Designing a minibinder for Immunity protein 50

The target is Immunity protein 50: MNGPERHNARAKERPALIPRWIDLVRNSDILGTLYSDVPPLESVRLRSFHLNWRGPALTLRIDLPTYPDPDRVPPEWSERGHNTLQLQVQFAAVEDLTVRGWIPAVPVDISLAALPYRRILVRIAESGFGFSFTSSDSLTVGHISSYRMTETGSDDVPHAFVSRLDTRLFTSLPGTHESSFFL

The starting binder is: MSDQEKELEELLEKIEKLMNSVRKPELDGASITIEPKPDGVKVSMKGMEKMEKLLKELEEEEKK

Co-folded model of the target and the binder:
Amino acid sequence: MNGPERHNARAKERPALIPRWIDLVRNSDILGTLYSDVPPLESVRLRSFHLNWRGPALTLRIDLPTYPDPDRVPPEWSERGHNTLQLQVQFAAVEDLTVRGWIPAVPVDISLAALPYRRILVRIAESGFGFSFTSSDSLTVGHISSYRMTETGSDDVPHAFVSRLDTRLFTSLPGTHESSFFL
Amino acid sequence: MSDQEKELEELLEKIEKLMNSVRKPELDGASITIEPKPDGVKVSMKGMEKMEKLLKELEEEEKK
């Protein structure tokens, strides 16, 4: 193994990857009820990102790469052919947002790396596309839903929400800016 | 990089500067949403008038 002084400049700036994103999530219990092993953020579909100036906060709406364990979801979901779990991941105290290149609507890998002072670097795959920011290392998840993705990869279909509050909010929320989902 | 991607990147760079330089409550209602699409991106914004005004002020401060 070469020492730190023998790496190129990029290697000196390579922060340690966080092995399990779920360990940063403050409210992870709901995902633990759906998964015996919460999947990594590899091959996720990025449906939207939302920058809210209050905070600032950045929220990613993503489809997880695998569906929950069959015995951990309502049988109704399986009967409806649901095959995709979607959620929102909120990052707080966001800084250093950069976007380079063109984002195709394809699955991406999201990496989290530790930074000093309880910060993280969040990065979405670099091949032809760069999307990154830094944030607090304390994440929140919400708006978890289940649906059947169309053959064209669309999520513009009925969703079943995990939270009863979200179920009520989805039916009672004002028809404003975002199409099917709310932050 | 296409013209659309460059315009988006320039917008996001201005917004990043505003995030780092100004912490203003008047931006509490401002937001931007970006959705990747097969042929592009969909961009939705709220509070654009306040955001545009503050971006102009920030640009003027940077010239000083």

All structures and binding effects here are computed estimates, untested by experiment.

1. We begin with p.Leu18Ile/p.Ile32Ser. Leu18, in the binder's first helix, rests against target Trp53; Ile32, in its first strand, meets target Leu51 through both backbone and side chain. Per the model, binding falls, so the starting binder remains our working design. The variant cannot be placed reliably; losing a hydrophobic side chain at position 32 is one possible cause.

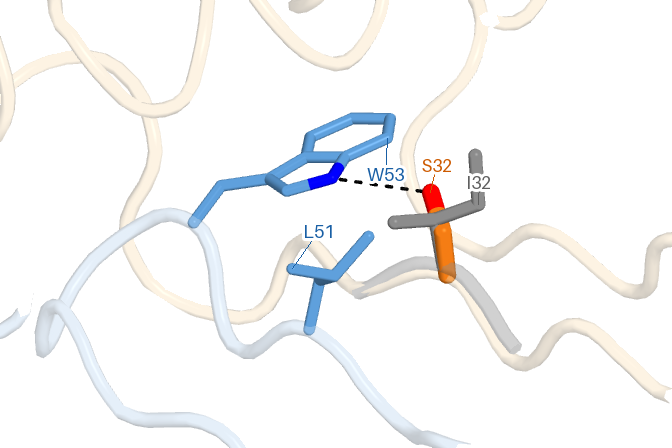
Here is p.Ile32Ser, old side chain gray and new orange, with target Leu51 and Trp53 in blue. Dashes in these pictures mark polar contacts in a single prediction; the text counts only contacts that most of the models share.

2. Next, p.Leu8Val/p.Glu13Arg changes first-helix residues that have no steady target contact. This binder is predicted to engage more tightly and becomes the working design. Val8 grazes target Trp102, and Arg13 grazes target Val99. The benefit may be indirect, since binder Glu9 now hydrogen-bonds to the backbone of target Gly101.

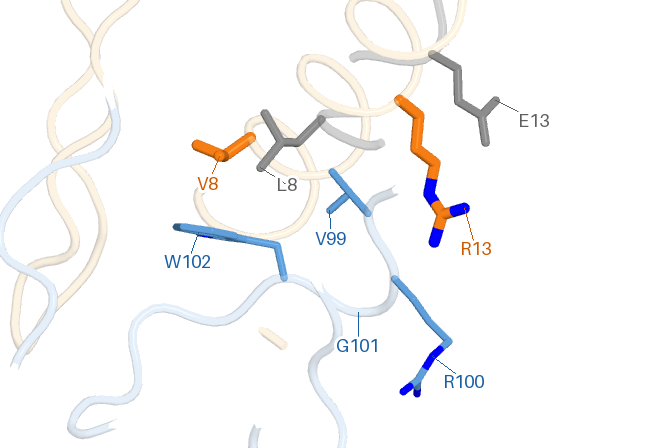
We see p.Leu8Val/p.Glu13Arg with target Val99 through Trp102.

3. Consider p.Asp28Pro/p.Ala30Gln, in a binder loop. Asp28 brushes target Arg54, and Ala30 shares a backbone hydrogen bond with target Trp53. Once these changes are made, the expected grip loosens, so we leave them behind. Gln30 keeps the bond, but Pro28 has no steady contact and might constrain the loop unfavorably.

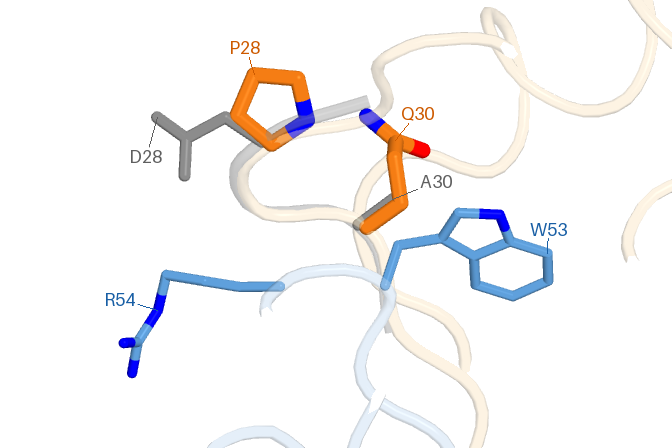
This is p.Asp28Pro/p.Ala30Gln with target Trp53 and Arg54.

4. Now take p.Ile32Val, where isoleucine currently offers only its backbone bond to target Leu51. The computed consequence for complex formation is a large gain, and we carry it forward. Val32 keeps that bond and nestles against target Trp53, while binder Lys24 reaches target Pro56. A better hydrophobic fit around the tryptophan is the likely reason.

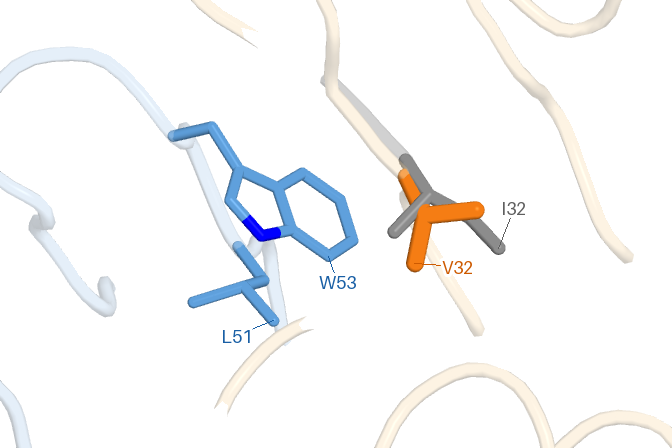
Here is p.Ile32Val with target Leu51 and Trp53.

5. In p.Leu27Met/p.Lys37Arg, the old second-helix leucine leans on target Trp53, and the loop lysine skims target Ala105. Predicted binding is reduced, and the working design stands. Met27 still meets the tryptophan and Arg37 makes only glancing contacts, but binder Glu16 loses its hydrogen bond to target Val99, suggesting a disturbed fit.

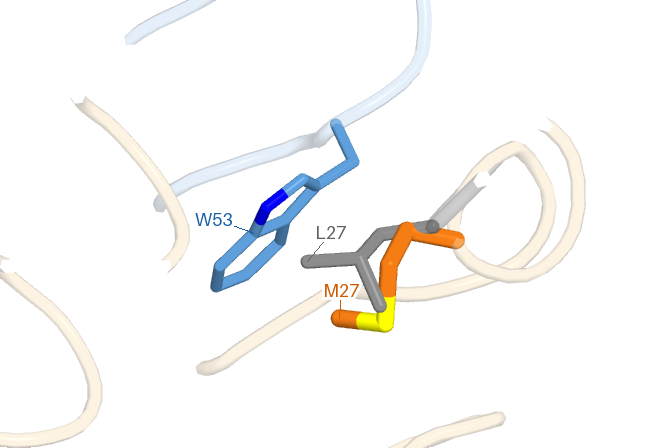
We see p.Leu27Met with target Trp53.

6. Turn to p.Glu16Gln/p.Asp28Asn. First-helix Glu16 touches target Thr98 and bonds to the backbone of target Val99; Asp28 now forms a salt bridge with target Arg54. Per the model, binding drops sharply, and neither change stays. Gln16 retains the hydrogen bond, but neutral Asn28 cannot form the bridge. Lost negative charge probably matters, at either position or both.

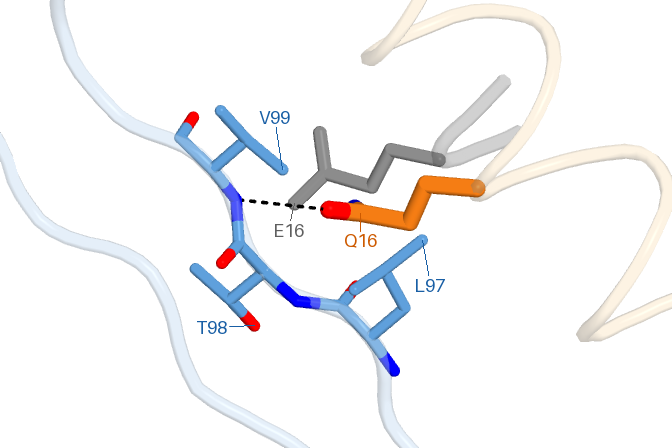
This is p.Glu16Gln with target Leu97, Thr98 and Val99.

7. Next comes p.Leu12Phe/p.Ile34Val. First-helix Leu12 contacts target Val99 and Ile103; first-strand Ile34 contacts target Ile103 and Phe49, pairing backbones with the latter. This binder is predicted to engage more tightly, and both changes join the working design. Phe12 keeps leucine's partners and adds target Phe49, Arg100 and Gly101, while Val34 gives up Ile103. The broad ring plausibly covers this patch better, though either change could contribute.

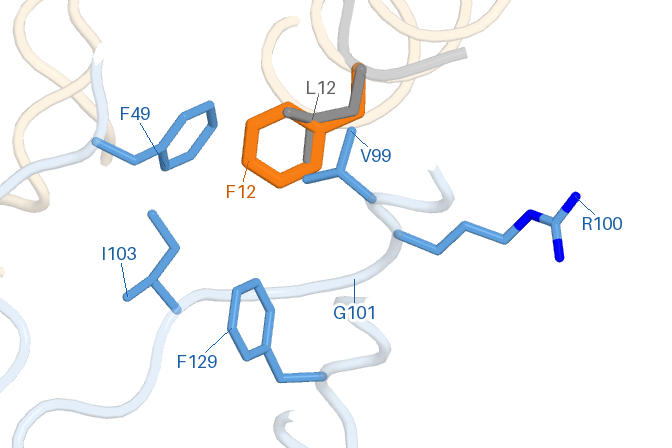
Here is p.Leu12Phe with target Phe49, Val99, Arg100, Gly101, Ile103 and Phe129.

8. With p.Gly40Glu, we replace a loop glycine that grazes target Trp102. The expected grip is about the same, so glycine stays. Glu40 finds no steady partner and probably faces solvent, although binder Val41 now meets that tryptophan.

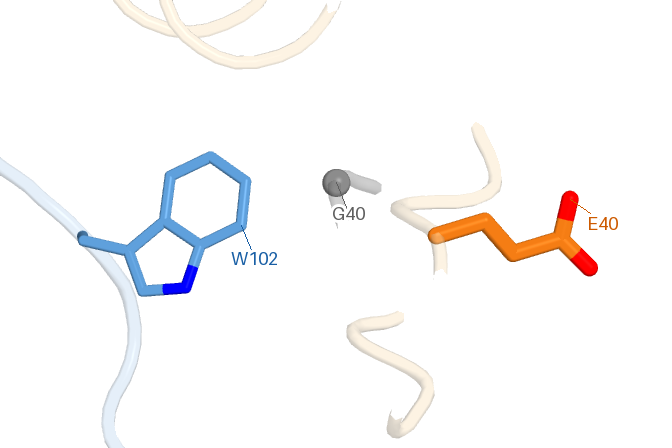
We see p.Gly40Glu with target Trp102.

9. Back in the first strand, p.Val32Leu replaces a valine now touching target Leu51 and Trp53. The computed consequence for complex formation is little difference, and valine stays. Leu32 loses packing against Leu51 but preserves the backbone bond and the tryptophan contact, which may be what counts here.

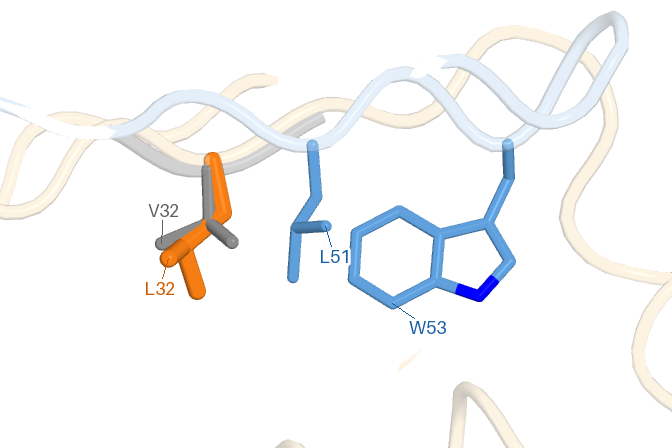
This is p.Val32Leu with target Leu51 and Trp53.

10. Now p.Leu27Asp puts a charge where leucine lies against target Trp53. Predicted binding is greatly reduced, so we keep leucine. Asp27 makes no steady contact, and binder Leu18 loses its hydrogen bond to the tryptophan. A short carboxylate is probably a poor partner for that largely nonpolar ring.

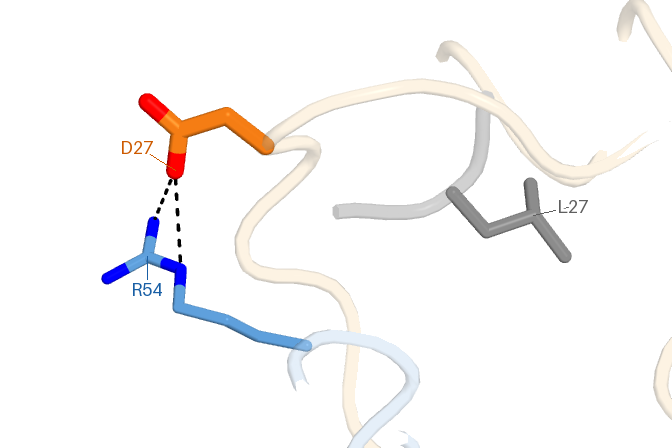
Here is p.Leu27Asp with target Arg54, the old binder overlaid on the new pose.

11. Consider p.Asp28Leu/p.Val32Phe. Asp28 pairs with target Arg54, while Val32 sits against target Leu51 and Trp53. Per the model, binding moves steeply downward, and the working design stands. Leu28 touches the arginine without a salt bridge, and Phe32 trades Trp53 for target Phe49. Either the missing charge or the bulky ring could be responsible.

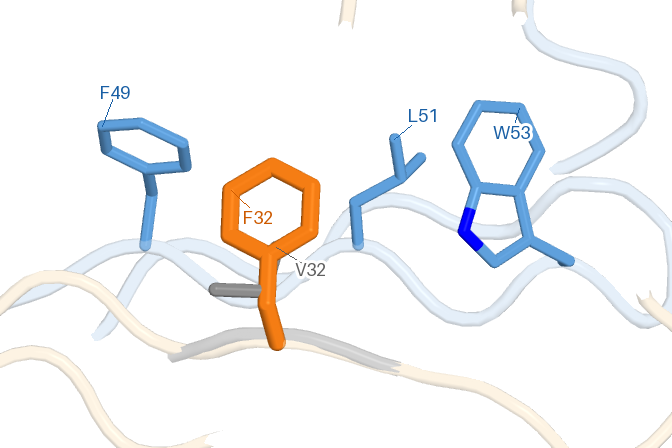
We see p.Val32Phe with target Phe49, Leu51 and Trp53.

12. Next is p.Glu16Asp/p.Leu27Met. Glu16 now forms a salt bridge with target Arg100 alongside its earlier contacts, and Leu27 rests on target Trp53. This binder is predicted to engage far less tightly, and we set it aside. Met27 still meets the tryptophan; Asp16 keeps its bond to target Val99 but loses the bridge. Aspartate may be too short, although methionine could share the blame.

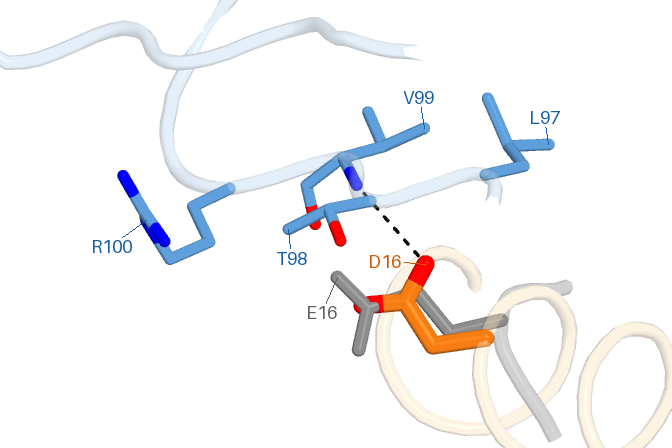
This is p.Glu16Asp with target Leu97 through Arg100.

13. In p.Glu5Ile/p.Thr33Tyr, the first-helix glutamate lies against target Trp102, and the strand threonine hydrogen-bonds to target His50. Once both are changed, the expected grip is about as tight, and neither is adopted. Ile5 keeps its partner, while Tyr33 contacts target Ser48 and His50 and bonds to target Arg61. Losses elsewhere, including binder Pro36 against target Arg47, may offset these additions.

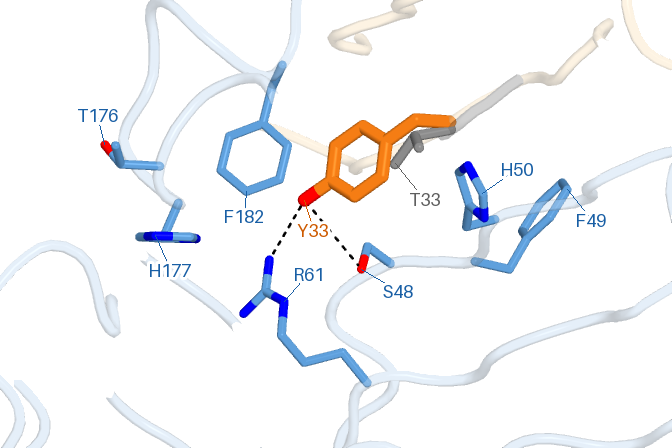
Here is p.Thr33Tyr with target residues including Ser48, His50 and Arg61.

14. Now p.Ala30Leu enlarges the loop residue whose backbone bonds to target Trp53. The computed consequence for complex formation is a large loss, so alanine stays. Leu30 adds packing against the tryptophan, but binder Asp28 loses its bridge to target Arg54, and binder Lys24 leaves target Pro56. The extra bulk seems to displace its neighbors.

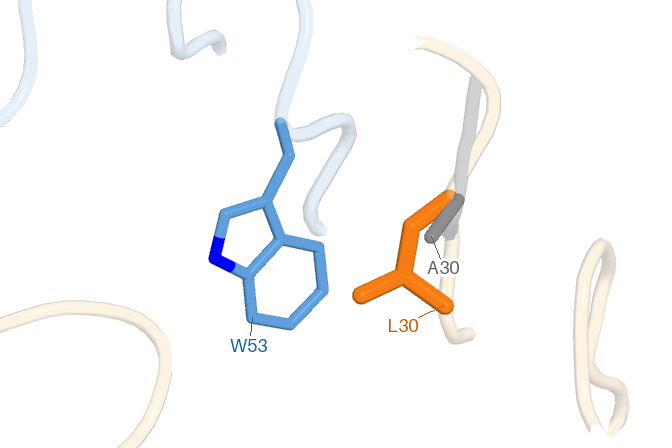
We see p.Ala30Leu with target Trp53.

15. Take p.Lys24Arg/p.Ala30Ser. Second-helix Lys24 touches target Pro56, and Ala30 pairs backbones with target Trp53. Predicted binding is reduced, and we keep neither. Both contacts survive and Arg24 also reaches the tryptophan, but binder Leu18 loses its bond to it. These mixed shifts offer no clear explanation.

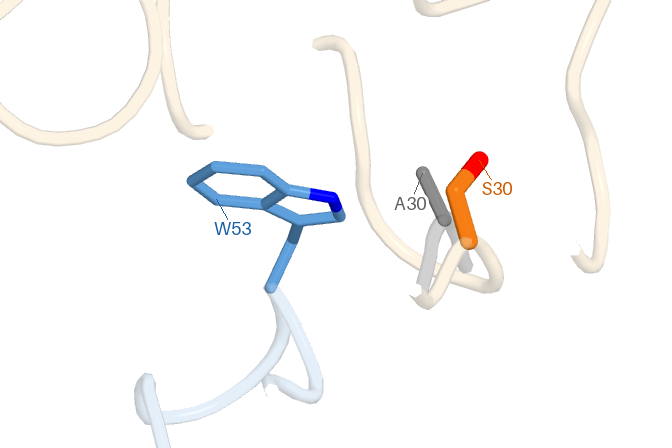
This is p.Ala30Ser with target Trp53.

16. With p.Leu27Met/p.Val34Ile, we change the leucine against target Trp53 and the valine against target Phe49. Per the model, binding falls far below that of the working design, which we retain. Both new residues keep those partners, yet binder Asp28 loses its salt bridge and binder Phe12 leaves target Gly101. Small shape differences may unsettle the wider interface.

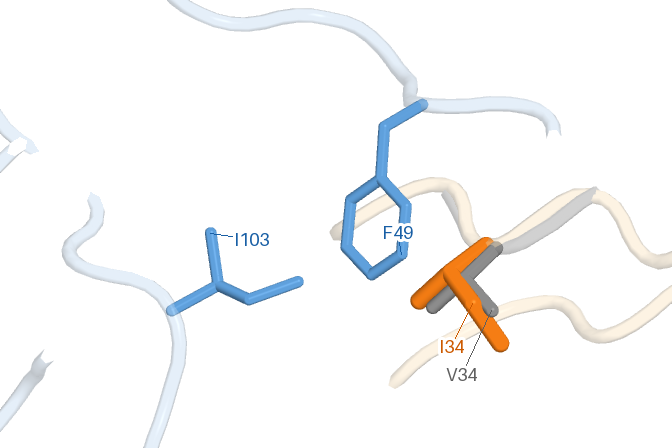
Here is p.Val34Ile with target Phe49 and Ile103.

The best design overall is variant 7, carrying p.Leu8Val/p.Leu12Phe/p.Glu13Arg/p.Ile32Val/p.Ile34Val and predicted to bind far better than the start: MSDQEKEVEELFRKIEKLMNSVRKPELDGASVTVEPKPDGVKVSMKGMEKMEKLLKELEEEEKK

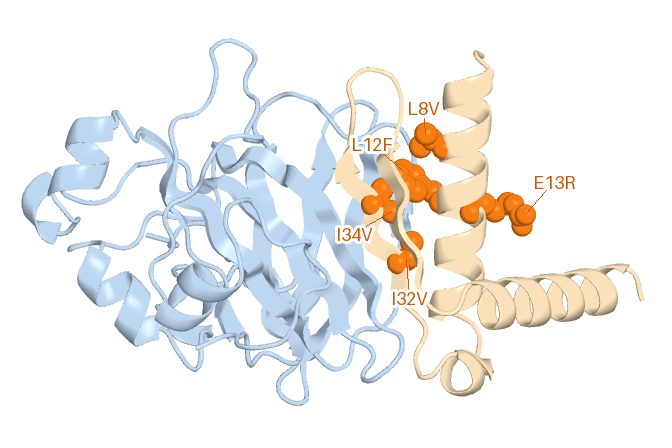
The whole final complex shows the target pale blue, the binder pale orange and the changed side chains as orange spheres.

So what does this target want? The predictions favor backbone pairing from binder positions 30, 32 and 34 to target Trp53, Leu51 and Phe49, surrounded by closely fitted hydrophobic side chains. Around target Trp53, that means leucine at binder position 27, small alanine at 30, and valine or leucine at 32. Against target Phe49, binder Phe12 and Val34 are favored as a pair. Binder Glu16 and Asp28 appear worth keeping opposite target Arg100 and Arg54, although neither is changed alone.

The predictions argue against aspartate at binder position 27 and added bulk at 30. Less certainly, because these come only in pairs of changes, they disfavor methionine at 27, serine or phenylalanine at 32, and anything that breaks those salt bridges. Extra contacts alone promise little here: they must leave the surrounding fit intact.